# Editing a minibinder against CheX

The target was the CheX protein from Rhodobacterales, possibly a single domain of it.

Target sequence: MMTITYKLPGHLDSAVAAPLASELTDRCGQPICIDAGEVTFVGTLPLQILVAARKQWAEDEQSFQIAPLSQAFVASVEGLGVSLQDINATDTGLAAGEGRA

Starting binder: SRDPRVRRAVRELLAALAVLERASRDPEARRILRRLRRELRRERRSLSREEFRGYRAGIVYVMRAVARSEGPEVLAALQ

This is the structural model for those sequences.
Amino acid sequence: MMTITYKLPGHLDSAVAAPLASELTDRCGQPICIDAGEVTFVGTLPLQILVAARKQWAEDEQSFQIAPLSQAFVASVEGLGVSLQDINATDTGLAAGEGRA
Amino acid sequence: SRDPRVRRAVRELLAALAVLERASRDPEARRILRRLRRELRRERRSLSREEFRGYRAGIVYVMRAVARSEGPEVLAALQ
Repeated sequence: MMTITYKLPGHLDSAVAAPLASELTDRCGQPICIDAGEVTFVGTLPLQILVAARKQWAEDEQSFQIAPLSQAFVASVEGLGVSLQDINATDTGLAAGEGRA
Repeated sequence: SRDPRVRRAVRELLAALAVLERASRDPEARRILRRLRRELRRERRSLSREEFRGYRAGIVYVMRAVARSEGPEVLAALQ
């Protein structure tokens, strides 16, 4: 099964929540890599959709990864109190992937 | 929030989120749902009917994912 790539729009606010949910629903059941490299802002609802999608992919035992990341994506996510690890956002330009410590 | 149908739908959605939050055993799921309830309360005053419909679709996606990951007891709590 090949990994599907999905590129996030630059501004992730509540207005894009429905299309984001739809795109994720359409791609479930297969490995996914979400490109956040051009993201300029992430609001609460889109972020919780991403966290929920990660849970869904984990339940399906399918790979879920967000890479690359923009600085704004990281700042938004961390500013909302969510760790990058909660959404398996990896550091194509940022440090990520803490071992067990 | 000016549309009575939207106000009623918001109340129903908030109630559903609260039921799911109380039924969830996973701390991460509870945090997700709590954040969504807080966000919906904040946004409800500014949402048009069309905007709310899209907003609700996003929240339903989240609720479905959480309910599935929790199992049958949590799914039953949403009925």

Every structure and binding outcome here came from computational prediction, not from measurement.

## 1. A57->K + Y61->M

The starting binder was the first template, meaning the best design so far. On its helix 3, A57 touched target A18, and Y61 lay against target A21, L24, I49 and A53. With both edits, the complex was predicted to be far less stable.

No reliable binding arrangement emerged. Methionine may have covered the hydrophobic patch less well than a flat ring, or lysine may have crowded target A18.

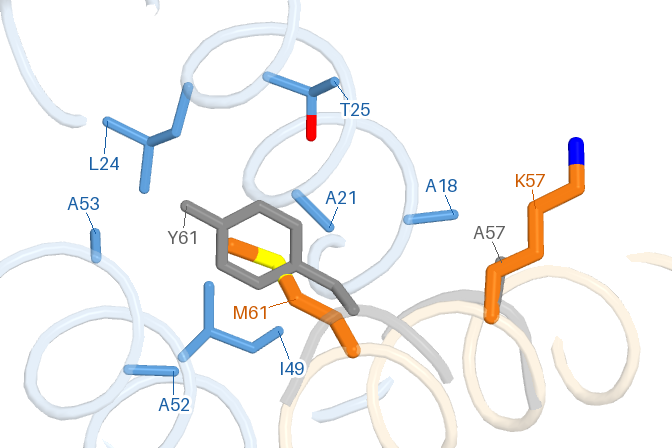
Binder Y61->M + A57->K near target A18, A21, L24 and I49, with old side chains gray, new ones orange and target residues blue. Only one of the repeated predictions is pictured each time, with dashes for its possible hydrogen bonds; the description keeps to bonds found in a majority of the models.

## 2. R35->M + G58->K + Y61->V

Binder R35, on helix 2, leaned on target Q48 and hydrogen-bonded to the backbone of target G81. Binder G58 grazed target A17, L45 and I49, beside the patch under Y61. The bottom line was far poorer predicted binding, so the template stayed.

The binder could not be placed with confidence. Lysine may have lacked room where glycine had sufficed, and valine was probably too short to replace a ring.

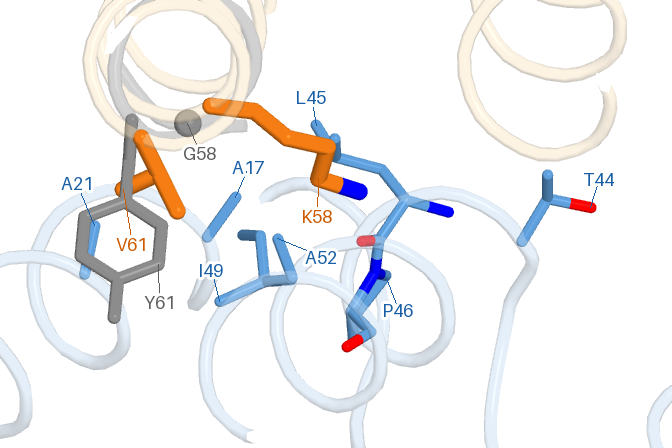
Binder Y61->V + G58->K, laid onto the template's pose, near target A17, A21, L45 and I49.

## 3. Y61->M + A65->Y

These edits removed the ring facing target A21, L24, I49 and A53 and added one a turn along, where binder A65 touched target A52. In this variant, the modelled association was far weaker than in the template.

The new contacts were uncertain. Every candidate so far had lost the ring at binder position 61, which suggested that it mattered, though none had changed it alone.

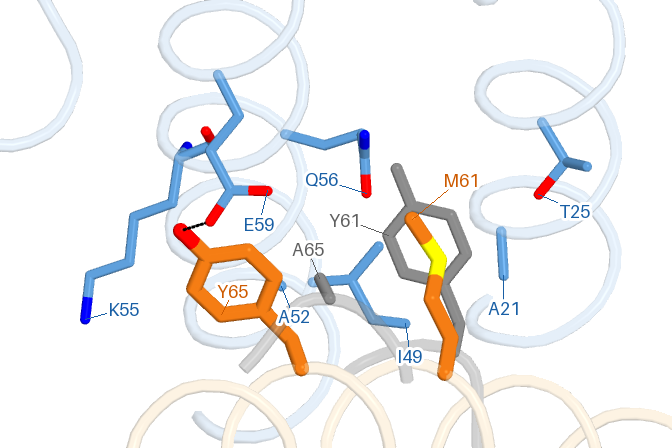
Binder Y61->M + A65->Y near target A21, I49, A52 and Q56.

## 4. G58->I + V62->W

Both edits enlarged helix 3 residues: binder G58 skimmed target A17, L45 and I49, and binder V62 rested on target Q48, I49 and A52. This binder was a far weaker predicted hit than the template.

It found no dependable pose despite keeping Y61. Closely packed helices leave little spare room, so either larger side chain could have pushed the partners apart.

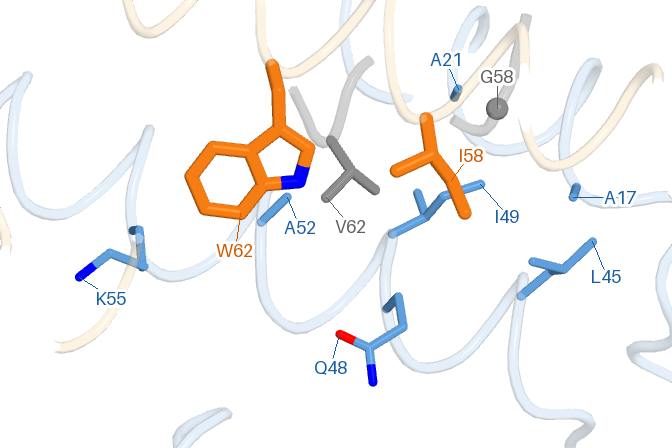
Binder V62->W + G58->I near target A17, L45, Q48, I49 and A52.

## 5. Y55->N + Y61->W + S69->Q

Along binder helix 3, Y55 touched target S14 and L45, Y61 covered the hydrophobic patch, and S69 scarcely reached target K55 and E59. Once the binder acquired these edits, the complex was predicted to be more stable, and this candidate became the template.

Binder W61 kept the tyrosine's contacts, added target A52 and hydrogen-bonded to target T25. Binder N55 hydrogen-bonded to target S14 while still touching L45, and binder Q69 packed against and hydrogen-bonded to target K55. Binder E28 and I32 also settled against K55, while binder A65 eased off target A52. Tryptophan's broad ring and NH group plausibly suited a greasy patch with a polar rim, but any of the edits could have contributed.

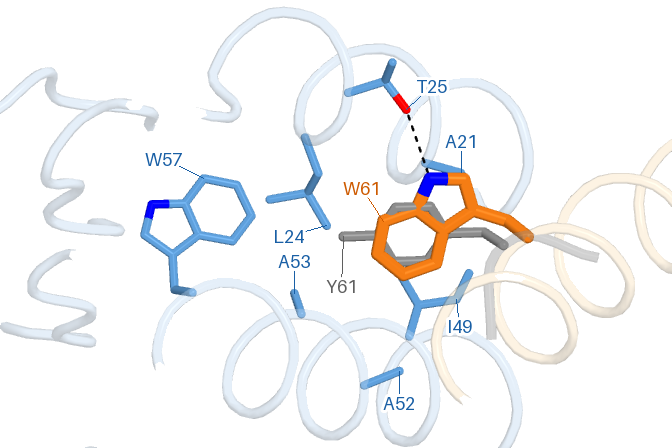
Binder Y61->W near target A21, L24, T25, I49, A52 and A53.

## 6. I32->V + L36->I + R68->A

On binder helix 2, I32 lay against target V51 and K55, and L36 against target L45 and Q48. Binder R68, on helix 3, hydrogen-bonded to target Q56. The verdict was much poorer computed binding, and the edits were dropped.

No trustworthy complex was obtained. Even conservative edits alter shape: valine is shorter than isoleucine, and isoleucine branches earlier than leucine. Looser packing or the missing arginine could have been responsible.

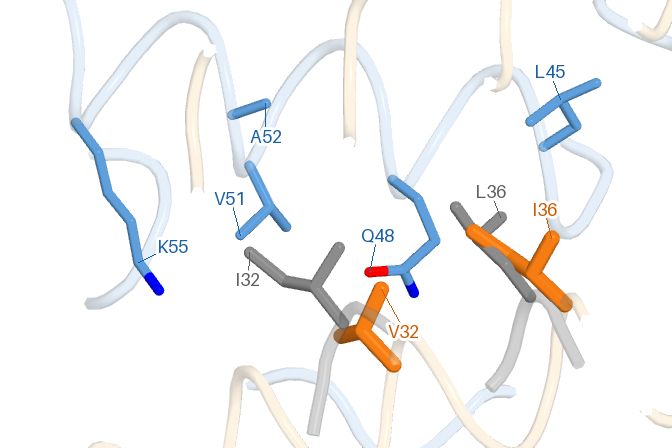
Binder I32->V + L36->I near target L45, Q48, V51 and K55.

## 7. E28->L + G54->A + I59->R

Binder E28, on helix 2, touched target V51 and formed a salt bridge with K55, though it sat near the target's negatively charged D86. On binder helix 3, G54 brushed target A17 and A18, and I59 met target L45. In this variant, predicted binding was far weaker than in the template.

Its placement was unresolved. Putting a charged arginine against a leucine was probably costly, as losing the salt bridge may have been.

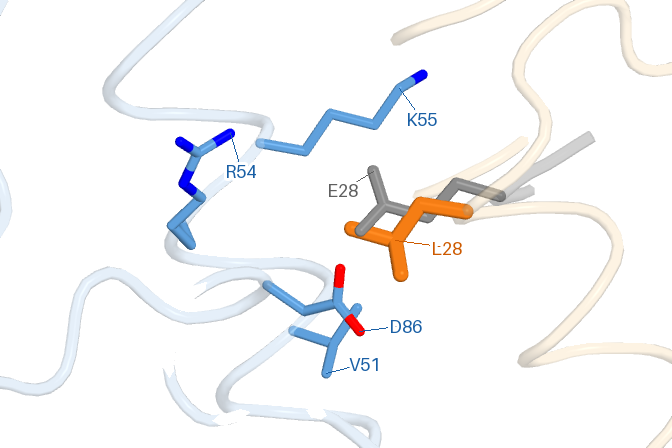
Binder E28->L near target V51, R54, K55 and D86.

## 8. E39->D + I59->L

Binder E39, on helix 2, rested on target T44, and binder I59 on neighbouring L45. The edited binder was computed to be a much weaker hit than the template.

There were no reliable contacts to explain this. Both edits preserved charge and polarity, so side-chain reach and branching may have mattered here.

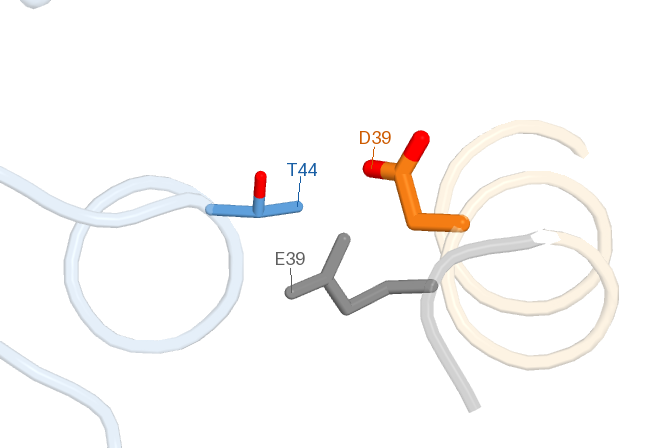
Binder E39->D beside target T44.

## 9. E28->N + R35->Y + A65->I

Binder E28 paired with target K55, binder R35 engaged target Q48 and G81, and binder A65 lightly touched target A52 and Q56. With these replaced, the complex was expected to be far less stable, and the template stood.

Binder Y35 packed against target T44 and Q48 and hydrogen-bonded to the L80 backbone, while binder I65 met target A52 and Q56. Binder N28, however, had no lasting contact. The lost salt bridge may have outweighed the new packing.

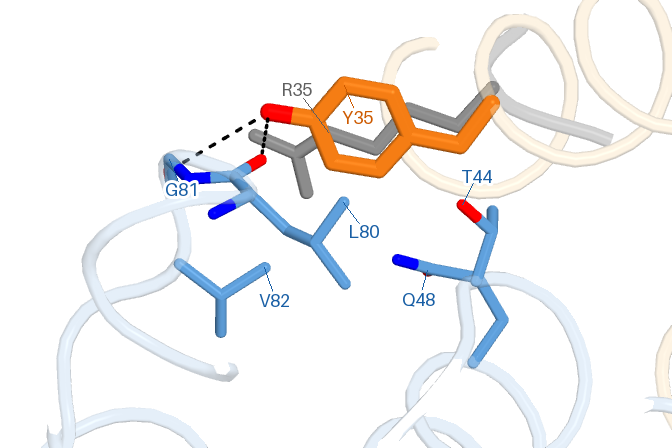
Binder R35->Y near target T44, Q48, L80 and G81.

## 10. R44->A + A77->L

Neither binder R44, on helix 2, nor A77, on helix 4, touched the target consistently. The bottom line was improved predicted binding, and both edits entered the template.

The new residues made no steady contact either, so the interface did not explain the gain. Alanine and leucine both suit helices, and an effect on the binder's own fold was one possibility.

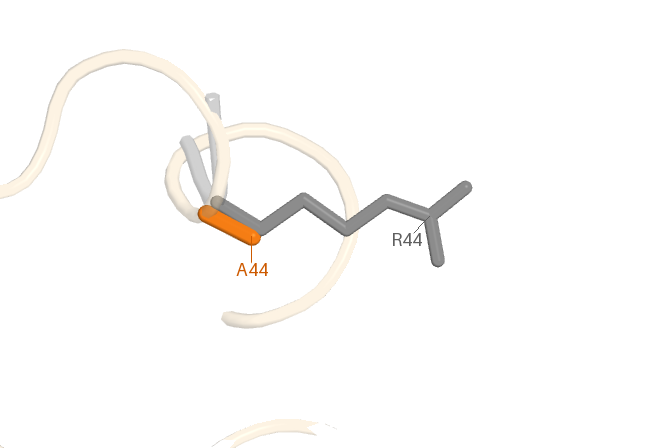
Binder R44->A, with no target residue close enough to draw.

## 11. I32->H + R68->H

Binder I32 sat against target V51 and K55, and in this template binder R68 formed a salt bridge with target D60. In the double-histidine variant, the modelled hold on the target was far weaker.

No convincing pose appeared. Histidine is polar and mostly uncharged at neutral pH, so it probably replaced neither isoleucine's hydrophobic surface nor arginine's charge.

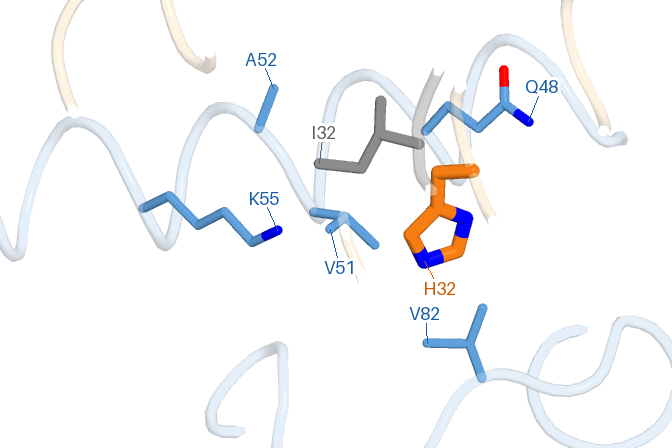
Binder I32->H near target Q48, V51, A52 and K55.

## 12. A29->N + L33->A

On binder helix 2, A29 only just reached target K55, and L33 had no persistent target contact. This binder was a predicted hit comparable to the template, which was retained.

Binder N29 hydrogen-bonded to target K55, A33 stayed out of contact, and W61 lost its packing against target A52. The new bond may have been worth little, or trimming the leucine may have cancelled its benefit.

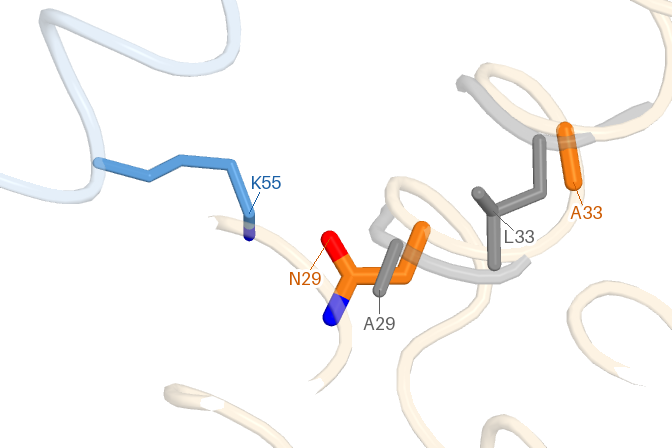
Binder A29->N + L33->A with target K55.

## 13. R35->N + I59->T

Binder R35 reached target Q48 and the G81 backbone, and binder I59 covered target L45. Given these edits, the complex was predicted to be much less stable, and neither was kept.

Binder N35 merely brushed target T44 and Q48, and T59 hardly met target L45. Farther away, binder E28 lost a salt bridge to target R54, while binder I32 lost packing and Q69 a hydrogen bond with target K55. The shorter side chains seemed to loosen the wider interface.

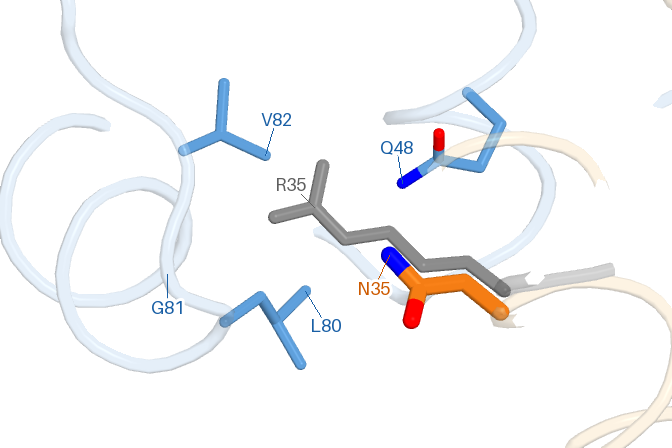
Binder R35->N near target Q48, L80, G81 and V82.

## 14. A29->N + A65->V

Both binder alanines made only glancing contact, A29 with target K55 and A65 with target A52 and Q56. The verdict was better computed binding, making this the new template.

Binder N29 again hydrogen-bonded to target K55, and V65 packed against target A52. Valine plausibly filled a small gap. Candidate 12 had carried N29 without a gain, but alongside L33->A, so the credit could not go to valine alone.

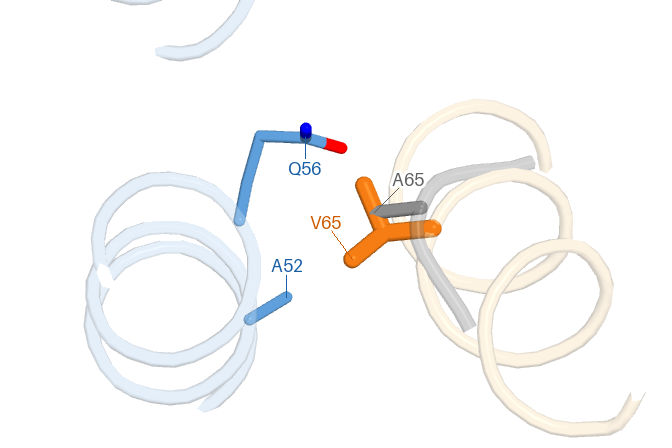
Binder A65->V near target A52 and Q56.

## 15. N29->Y + V65->Y

Tyrosines replaced binder N29, which bonded to target K55, and V65, which rested on target A52. In this variant, the predicted association was far weaker than in the template.

The docking geometry was unreliable. As in candidate 3, tyrosine at binder position 65 may have been too bulky, though the loss of N29 could also have hurt.

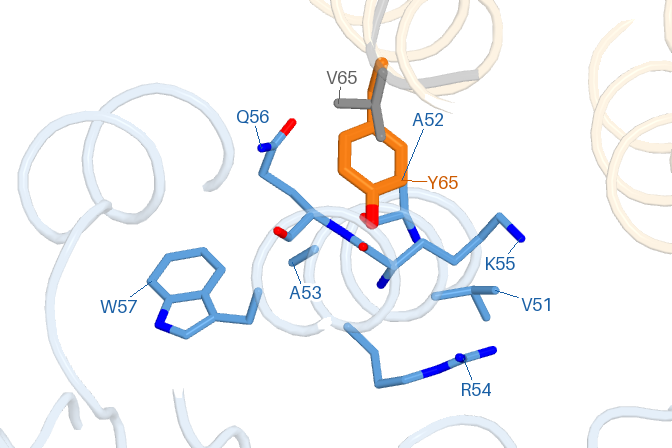
Binder V65->Y, laid onto the template's pose, near target A52, K55 and Q56.

## 16. R35->T + Q69->H

Binder R35 contacted target Q48 and G81, and binder Q69 hydrogen-bonded to both the side chain and backbone of target K55. The resulting binder was modelled as a hit comparable to the template and did not replace it.

Binder T35 and H69 still packed against target Q48 and K55, respectively, without the hydrogen bonds. Binder V65 gained target Q56 and R68 paired with target D60, while binder L36 left target L45. The lost bonds were apparently dispensable or compensated.

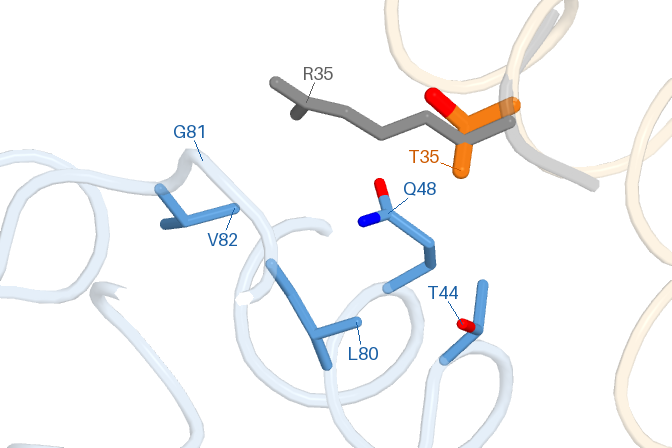
Binder R35->T near target T44, Q48 and G81.

## The final design and what the predictions favored

Candidate 14 was the best overall, with far better predicted binding than the start. It carried A29->N + R44->A + Y55->N + Y61->W + A65->V + S69->Q + A77->L.

Final binder: SRDPRVRRAVRELLAALAVLERASRDPENRRILRRLRRELRREARSLSREEFRGNRAGIVWVMRVVARQEGPEVLALLQ

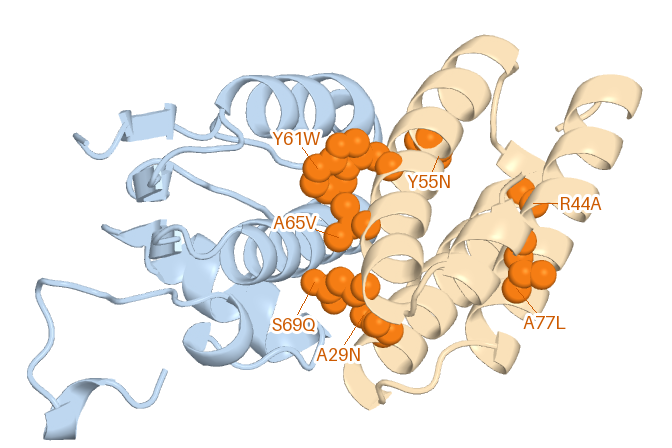
The final complex, with the target pale blue, the binder pale orange and side chains that differ from the start as orange spheres.

The predictions favored a closely fitted hydrophobic core on binder helices 2 and 3. Position 61 suited a large aromatic, with tryptophan covering target A21, L24, I49 and A53 and bonding to T25. Around it, binder I32, L36, I59, V62 and V65 supplied aliphatic surface against the target helix running from L45 to K55.

At the rim, they favored acidic or hydrogen-bonding partners for target K55, provided by binder D26, E28, N29 and Q69. Binder N55 bonded to target S14, and binder E39 reached target T44. Binder position 35 packed against target Q48 as arginine or, alongside H69, as threonine.

Because edits always came in groups, the warnings remained inferences. The predictions disfavored candidates that removed the binder's ring at 61 or charge at 28, put large side chains at 58, 62 or 65, made 32 or 59 polar, or even subtly reshaped 32, 36, 39 and 59.